Interviewer: The target is the putative septation protein SpoVG, from the Terrabacteria group: MEVTDVRVRLVESDSRLRAIVTITFDNSFVVHDIRVIEGENGIFVAMPSKKMPNGGFRDVAHPIHSDMRKVMEDAVIAAYQKTLEEA

The starting nanobody, numbered sequentially along its chain, is: EVQLLESGGGEVQPGGSLRLSCAASGFTFSDHLMSWYRQAPGKQREWVSYIRRGGGTGYAESVKGRFTISRDNAKNTLYLQMSSLRAEDTAVYYCAKRNFRRRGGYLFPGENVWGQGTLVTVKP

In silico complex, binder last:
């Protein structure tokens, strides 16, 4: 399973949210609402999630294995950085 | 020094249209992401739209389909075409030049440089 496209929408807000990202896998499957968040010492990539009726949150899509998580995160971070460098 | 001067504001009826302009100087305009923000009375300044140096755009949900950002790099001018205006669009509109900064080895947005603003009033 490979990342085949990454689209970055820059976000302007008072929060630490920096971008909303859409990833396409194998030219076949798309995941929306991946978030780039500025942390105190770098970047955090958050999976799309829903607020549950009990007040908690649950990811609606996420990598199961750490290798896949790294592939996704690296692709998102690289695309975000490229977008800012080209901005 | 960087200077941004907005114009084109005024009074308009609901459903009307206006085109805002922002004349930019003191930097290489074509190399920078430019944005529009607005501030309604008693509210915090909020982001409206951006345009990248390569022409890619983004919009706040509240203005999608009604506002269009554009730029003319030969004239160092940023534009905002506003249509289907509503009372909620009444605000001072600001042009902004996005600066960038680094944290933890990564590039992030920095402090904007702001224009003086131009008032848009949509009559009730």
């Amino acid at each position: 399973m490979e990342v085949t496209d990454v689209r970055v929408r820059l976000v302007e807000s008072d929060s630490r949210l920096r971008a909303i990202v859409t990833i396409t896998f194998d030219n076949s499957f798309v995941v929306h609402d991946i978030r780039v968040i500025e942390g105190e010492n770098g970047i955090f990539v958050a999976m799309p999630s829903k607020k549950m009726p009990n007040g908690g949150f649950r990811d609606v899509a996420h990598p199961i294995h750490s290798d896949m998580r790294k592939v996704m995160e690296d692709a998102v971070i690289a695309a975000y950085q490229k977008t800012l460098e080209e901005a | 020094e960087v200077q941004l001067l907005e114009s084109g504001g005024g009074e308009v009826q609901p459903g009307g249209s206006l085109r805002l302009s922002c004349a930019a100087s003191g930097f290489t305009f074509s190399d920078h992401l430019m944005s529009w923000y607005r501030q309604a009375p008693g509210k915090q300044r909020e982001w409206v739209s951006y345009i990248r140096r390569g022409g890619g755009t983004g919009y706040a949900e509240s203005v999608k389909g009604r506002f269009t950002i554009s730029r003319d790099n030969a004239k160092n001018t940023l534009y905002l075409q506003m249509s289907s205006l509503r009372a909620e669009d009444t605000a001072v509109y600001y042009c902004a030049k996005r600066n960038f900064r680094r944290r933890g080895g990564y590039l992030f947005p920095g402090e904007n440089v702001w224009g003086q603003g131009t008032l848009v009033t949509v009559k009730p």

Designer: All structures and binding outcomes here are computed predictions, not measurements.

Interviewer: The first round is L33→M, in CDR1 of a binder that has no reliable placement on the target. Is this variant a stronger binder?

Designer: Yes, it is predicted to be stronger, and it becomes the reference, the design we build on and compare against. M33 rests against target A87. Its flexible, unbranched side chain may fit where leucine's forked one cannot.

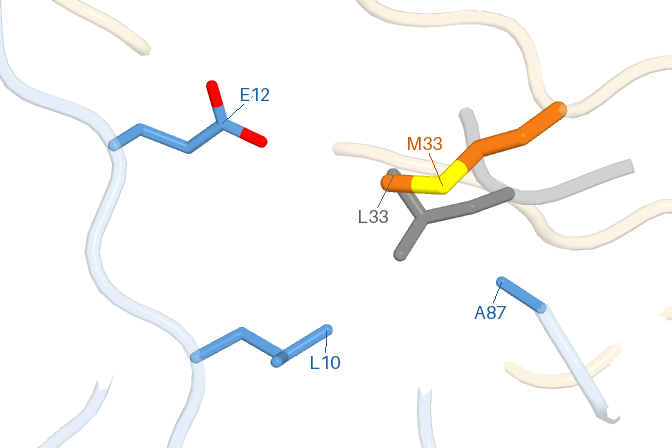
L33→M near target L10, E12 and A87, with the old side chain gray, the new one orange and target residues blue. These views use one predicted model apiece and draw its polar contacts as dashes; a bond that most other predictions lack is treated as absent in the text.

Interviewer: In CDR2, G58 makes no lasting target contact. Would G58→E hurt how this binder sticks?

Designer: No, it should help greatly, and it joins the reference. E58 lies against target R9, while binder R52 gains a hydrogen bond to the backbone of target V8. An acidic side chain plausibly suits the positive arginine.

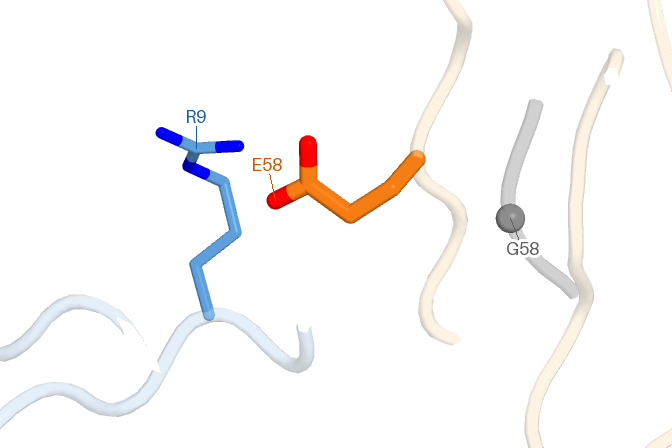
G58→E beside target R9.

Interviewer: Binder M33 now touches target L10 and A87. Is the M33→R variant a weaker or stronger partner?

Designer: Much weaker, the prediction suggests, so methionine stays. No convincing bound arrangement emerges, perhaps because a charge is poorly tolerated between two nonpolar residues.

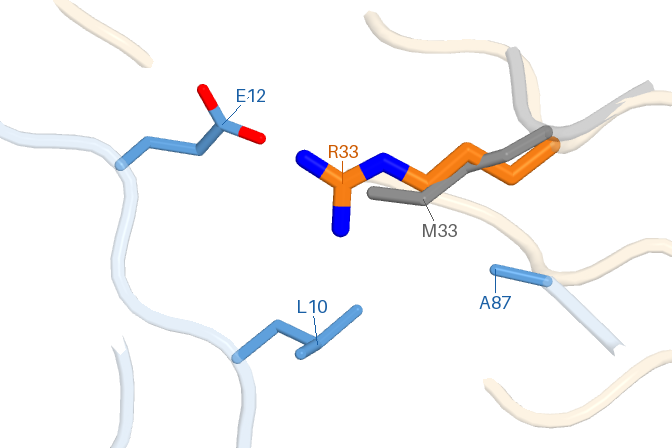
M33→R laid onto the earlier design's pose, with target L10, E12 and A87.

Interviewer: F108, in CDR3, sits against target R18, E38, I43 and Y80. How does F108→R alter the interaction?

Designer: The modelled interaction is sharply diminished, and the binder's position becomes uncertain. Arginine probably cannot replace the ring against target I43 and Y80, and target R18 may repel it.

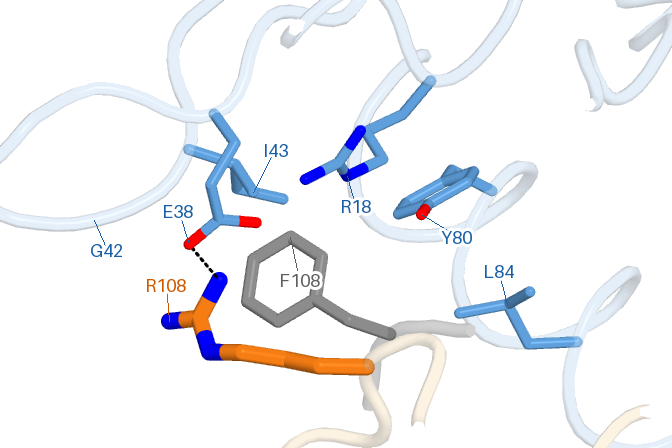
F108→R among target R18, E38, I43 and Y80.

Interviewer: Its CDR3 neighbor P109 touches target R18. True or false: P109→W makes the binder weaker.

Designer: True, it is predicted to become far weaker. W109 meets target L10 and L84 instead, and binder M33 loses target L10, although binder R103 gains contact with target E38. The bulky ring may crowd out methionine, and the loop may miss proline's rigidity.

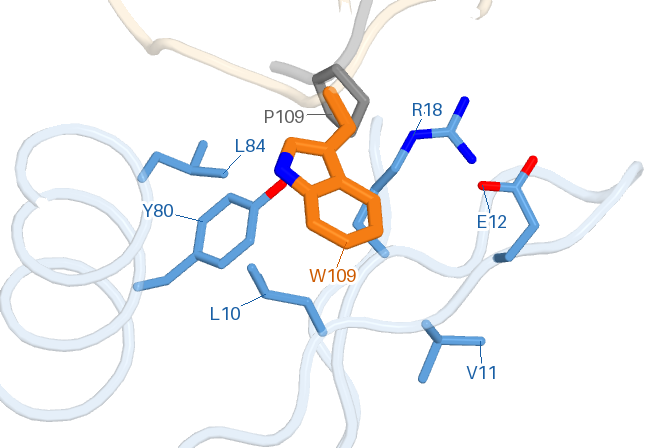
P109→W with target L10, R18 and L84.

Interviewer: Binder E58 leans on target R9. Is it true that E58→P would leave binding unaffected?

Designer: No, predicted binding drops steeply. P58 holds no stable contact, binder M33 loses target L10, and binder R52 loses its hydrogen bond to target V8. Proline removes the charge and may also distort the local backbone.

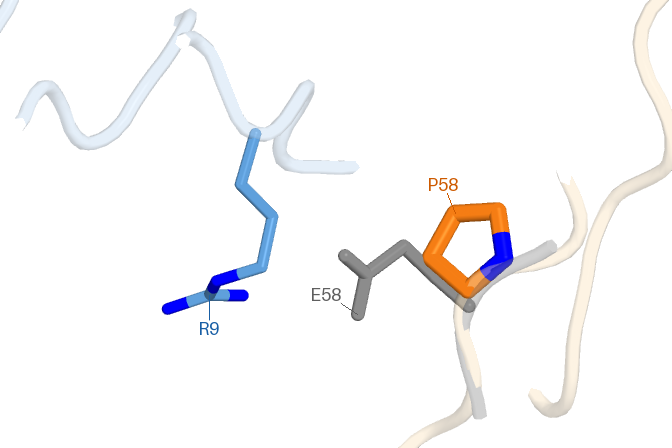
E58→P beside target R9.

Interviewer: H32, in CDR1, has no persistent contact with the target. Is the H32→S variant a stronger binder?

Designer: Yes, stronger in the prediction, so S32 enters the reference. Serine makes no persistent contact either, so the contacts do not explain the gain.

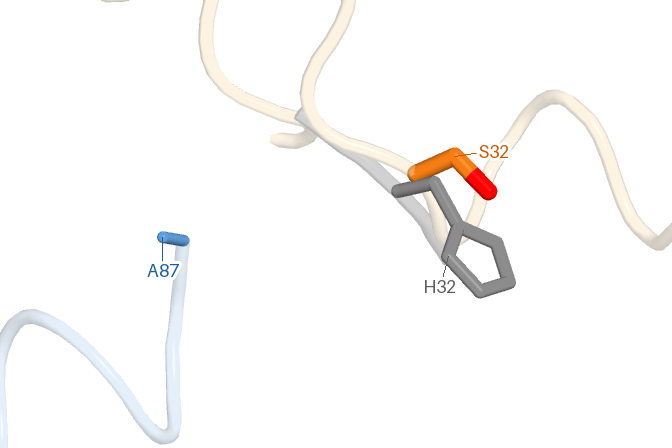
H32→S with target A87.

Interviewer: In CDR3, L107 touches target L84 and E85, and its backbone hydrogen-bonds to target Q81. Would L107→F hurt?

Designer: Yes, it's predicted to hurt. F107 keeps the same partners and the hydrogen bond, leaving no obvious cause. A rigid ring may simply fit this target helix less comfortably.

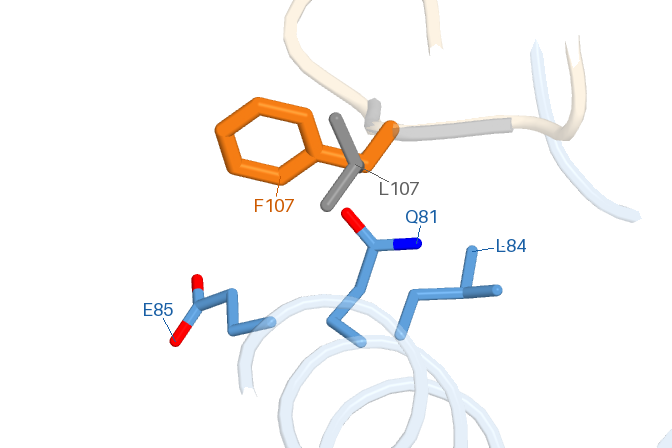
L107→F alongside target Q81, L84 and E85.

Interviewer: In the current reference, binder F108 contacts target E38, I43 and Y80. Is the F108→Y variant a weaker or stronger partner?

Designer: Weaker, as modelled. Y108 keeps target E38 and I43 but loses Y80. Binder M33 and Y50 pick up target E12, and binder R103 moves away from the like charge of target R16. However, R103 also loses its salt bridge to target E38, and binder R52 its bond to target V8. Making room for the added hydroxyl may shift the whole interface.

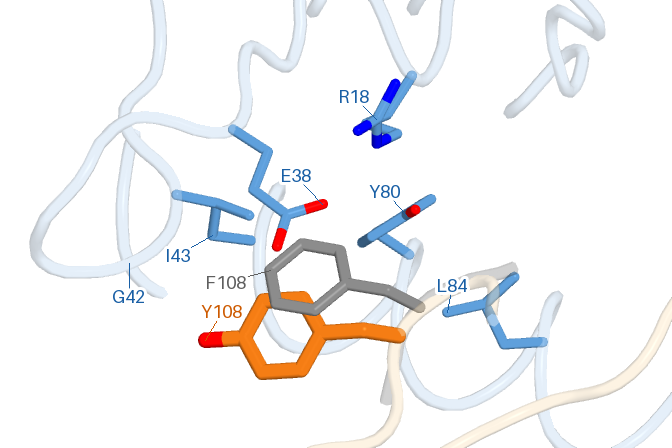
F108→Y among target E38, I43 and Y80.

Interviewer: Take that same phenylalanine, against target E38, I43 and Y80. How does F108→I alter the interaction?

Designer: The computed interaction is greatly diminished. I108 only grazes those three residues and target L84. Elsewhere, binder M33 gains target E12, binder R103 trades contact with target E40 for a hydrogen bond to the backbone of target G39, and two close pairings of positive charges disappear. None of this compensates, which suggests the site needs a broad, flat ring as well as hydrophobicity.

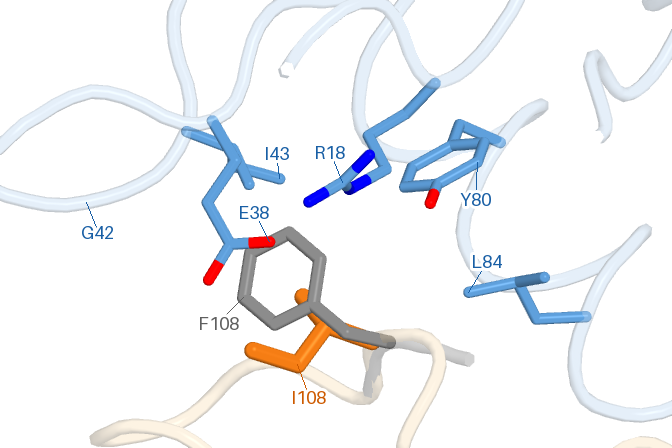
F108→I among target E38, I43, Y80 and L84.

Interviewer: Back to binder L107, which contacts target Q81, L84 and E85. True or false: L107→V weakens binding.

Designer: True, it is expected to weaken. V107 retains the backbone bond to target Q81 and contact with L84, but loses E85. Valine seems too short and phenylalanine perhaps too bulky, with leucine fitting between them.

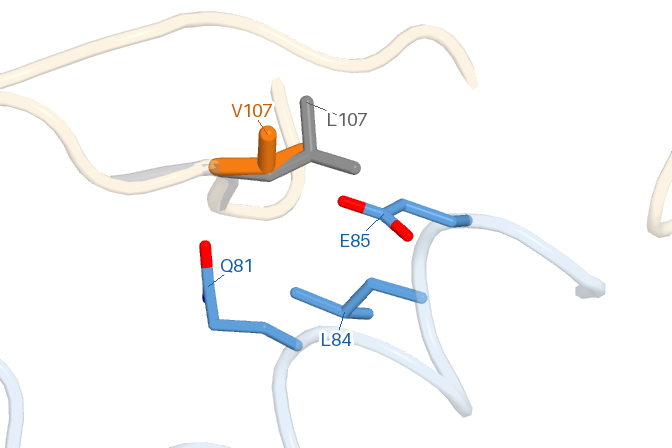
L107→V alongside target Q81, L84 and E85.

Interviewer: R98, in CDR3, forms a salt bridge with target E12. Is it true that R98→F would leave binding unaffected?

Designer: No, predicted binding falls a long way, and the binder can no longer be placed with confidence. Phenylalanine cannot pair with a carboxylate, so the substitution probably removes an important anchor.

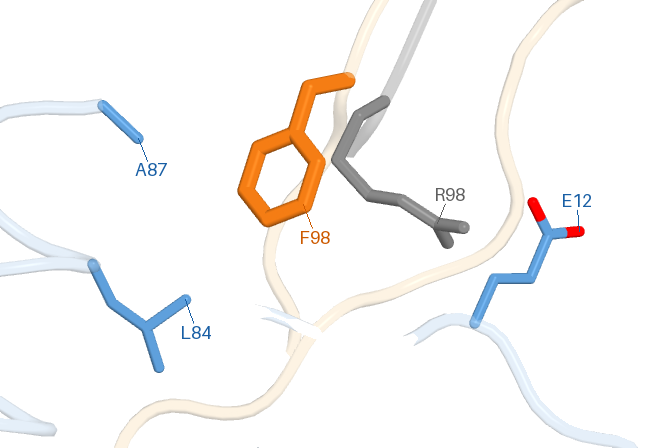
R98→F with target E12, L84 and A87.

Interviewer: Binder F108 still rests on target E38, I43 and Y80. Is the F108→N variant a stronger binder?

Designer: No, it's predicted to be far weaker, with no dependable bound structure. Small, polar asparagine presumably offers too little nonpolar surface. Tyrosine, the other aromatic, costs least among these replacements, which fits a preference for a ring.

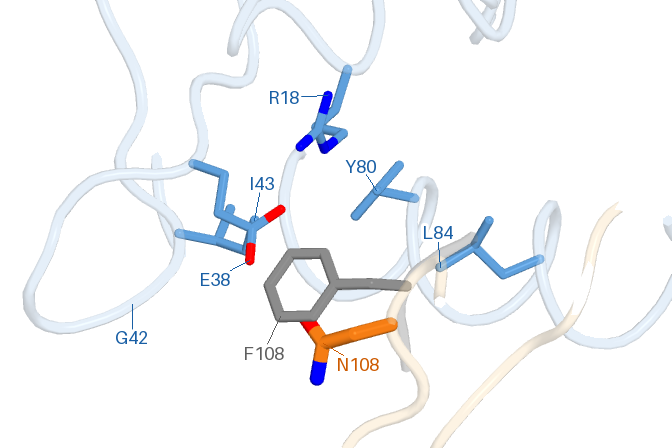
F108→N among target E38, I43 and Y80.

Interviewer: Y106, also in CDR3, spreads over target G42, I43, I77 and Q81. Would Y106→S hurt how the binder sticks?

Designer: Yes, it's expected to hurt. S106 merely brushes target I43 and Q81, and binder F108 loses target Y80, though binder R103 gains a hydrogen bond to the backbone of target G39. The tyrosine likely both covers this patch and helps position F108.

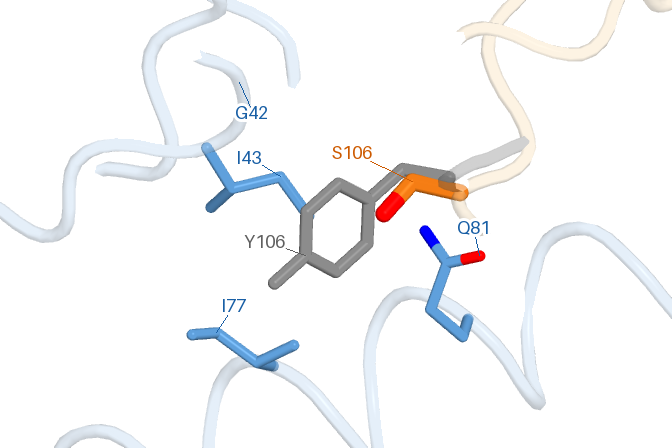
Y106→S with target G42, I43, I77 and Q81.

Interviewer: Binder E58 lies against target R9. Is the E58→D variant a weaker or stronger partner?

Designer: Stronger, according to the prediction, and it becomes the reference. D58 keeps that contact and adds a salt bridge to target R9. The backbone of binder Y59 also hydrogen-bonds to R9, while binder Y50 loses its bond to the backbone of target L10. The shorter acid seems to place its charge better.

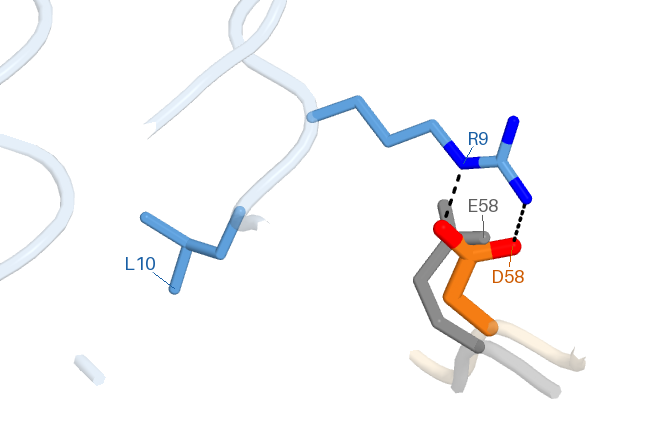
E58→D beside target R9 and L10.

Interviewer: Binder M33 touches target L10 and A87. How does M33→V alter the interaction?

Designer: The predicted interaction is severely diminished, with no trustworthy placement, so methionine stays. Valine probably cannot reach both partners. Together with leucine and arginine, it suggests that this position needs a long, unbranched, uncharged side chain.

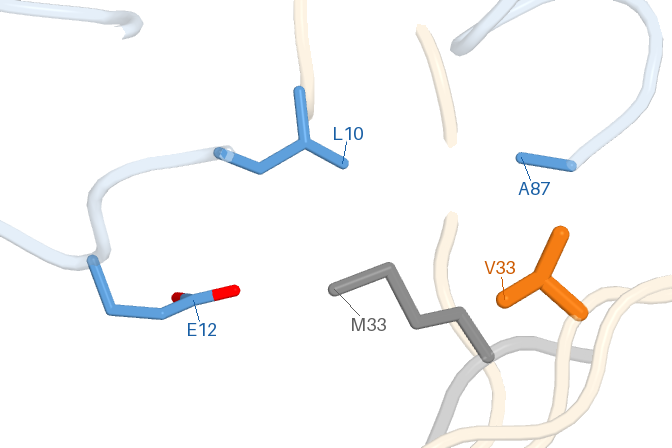
M33→V near target L10, E12 and A87.

Interviewer: Which design is best overall?

Designer: The one carrying H32→S, L33→M and G58→D. It is predicted to bind far better than the start, with a confidently modelled interface: EVQLLESGGGEVQPGGSLRLSCAASGFTFSDSMMSWYRQAPGKQREWVSYIRRGGGTDYAESVKGRFTISRDNAKNTLYLQMSSLRAEDTAVYYCAKRNFRRRGGYLFPGENVWGQGTLVTVKP

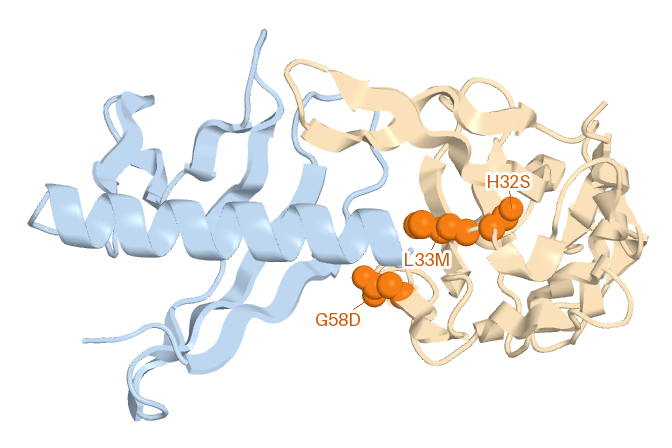
The whole final complex, with the target pale blue, the binder pale orange and side chains that differ from the start as orange spheres.

Interviewer: What does this target want from a binder?

Designer: The predictions favor a closely fitted, largely hydrophobic stretch of CDR3: tyrosine at 106 over target I43 and I77, leucine at 107 against target L84 and E85, phenylalanine at 108 on target I43 and Y80, and proline at 109 beside target R18. In CDR1 they favor flexible methionine at 33, spanning target L10 and A87, and serine over histidine at 32, for unclear reasons.

They also favor complementary charges, with arginine at binder 98 for target E12 and an acid at binder 58, preferably aspartate, for target R9. Binder R101 and R103 form modelled salt bridges with target E38 too, though no round tests them.

They disfavor charge or branching at binder 33, glycine or proline at 58, swapping the charge at 98 for a ring, shrinking 106, resizing 107, removing the ring or adding polarity at 108, and a bulky ring at 109.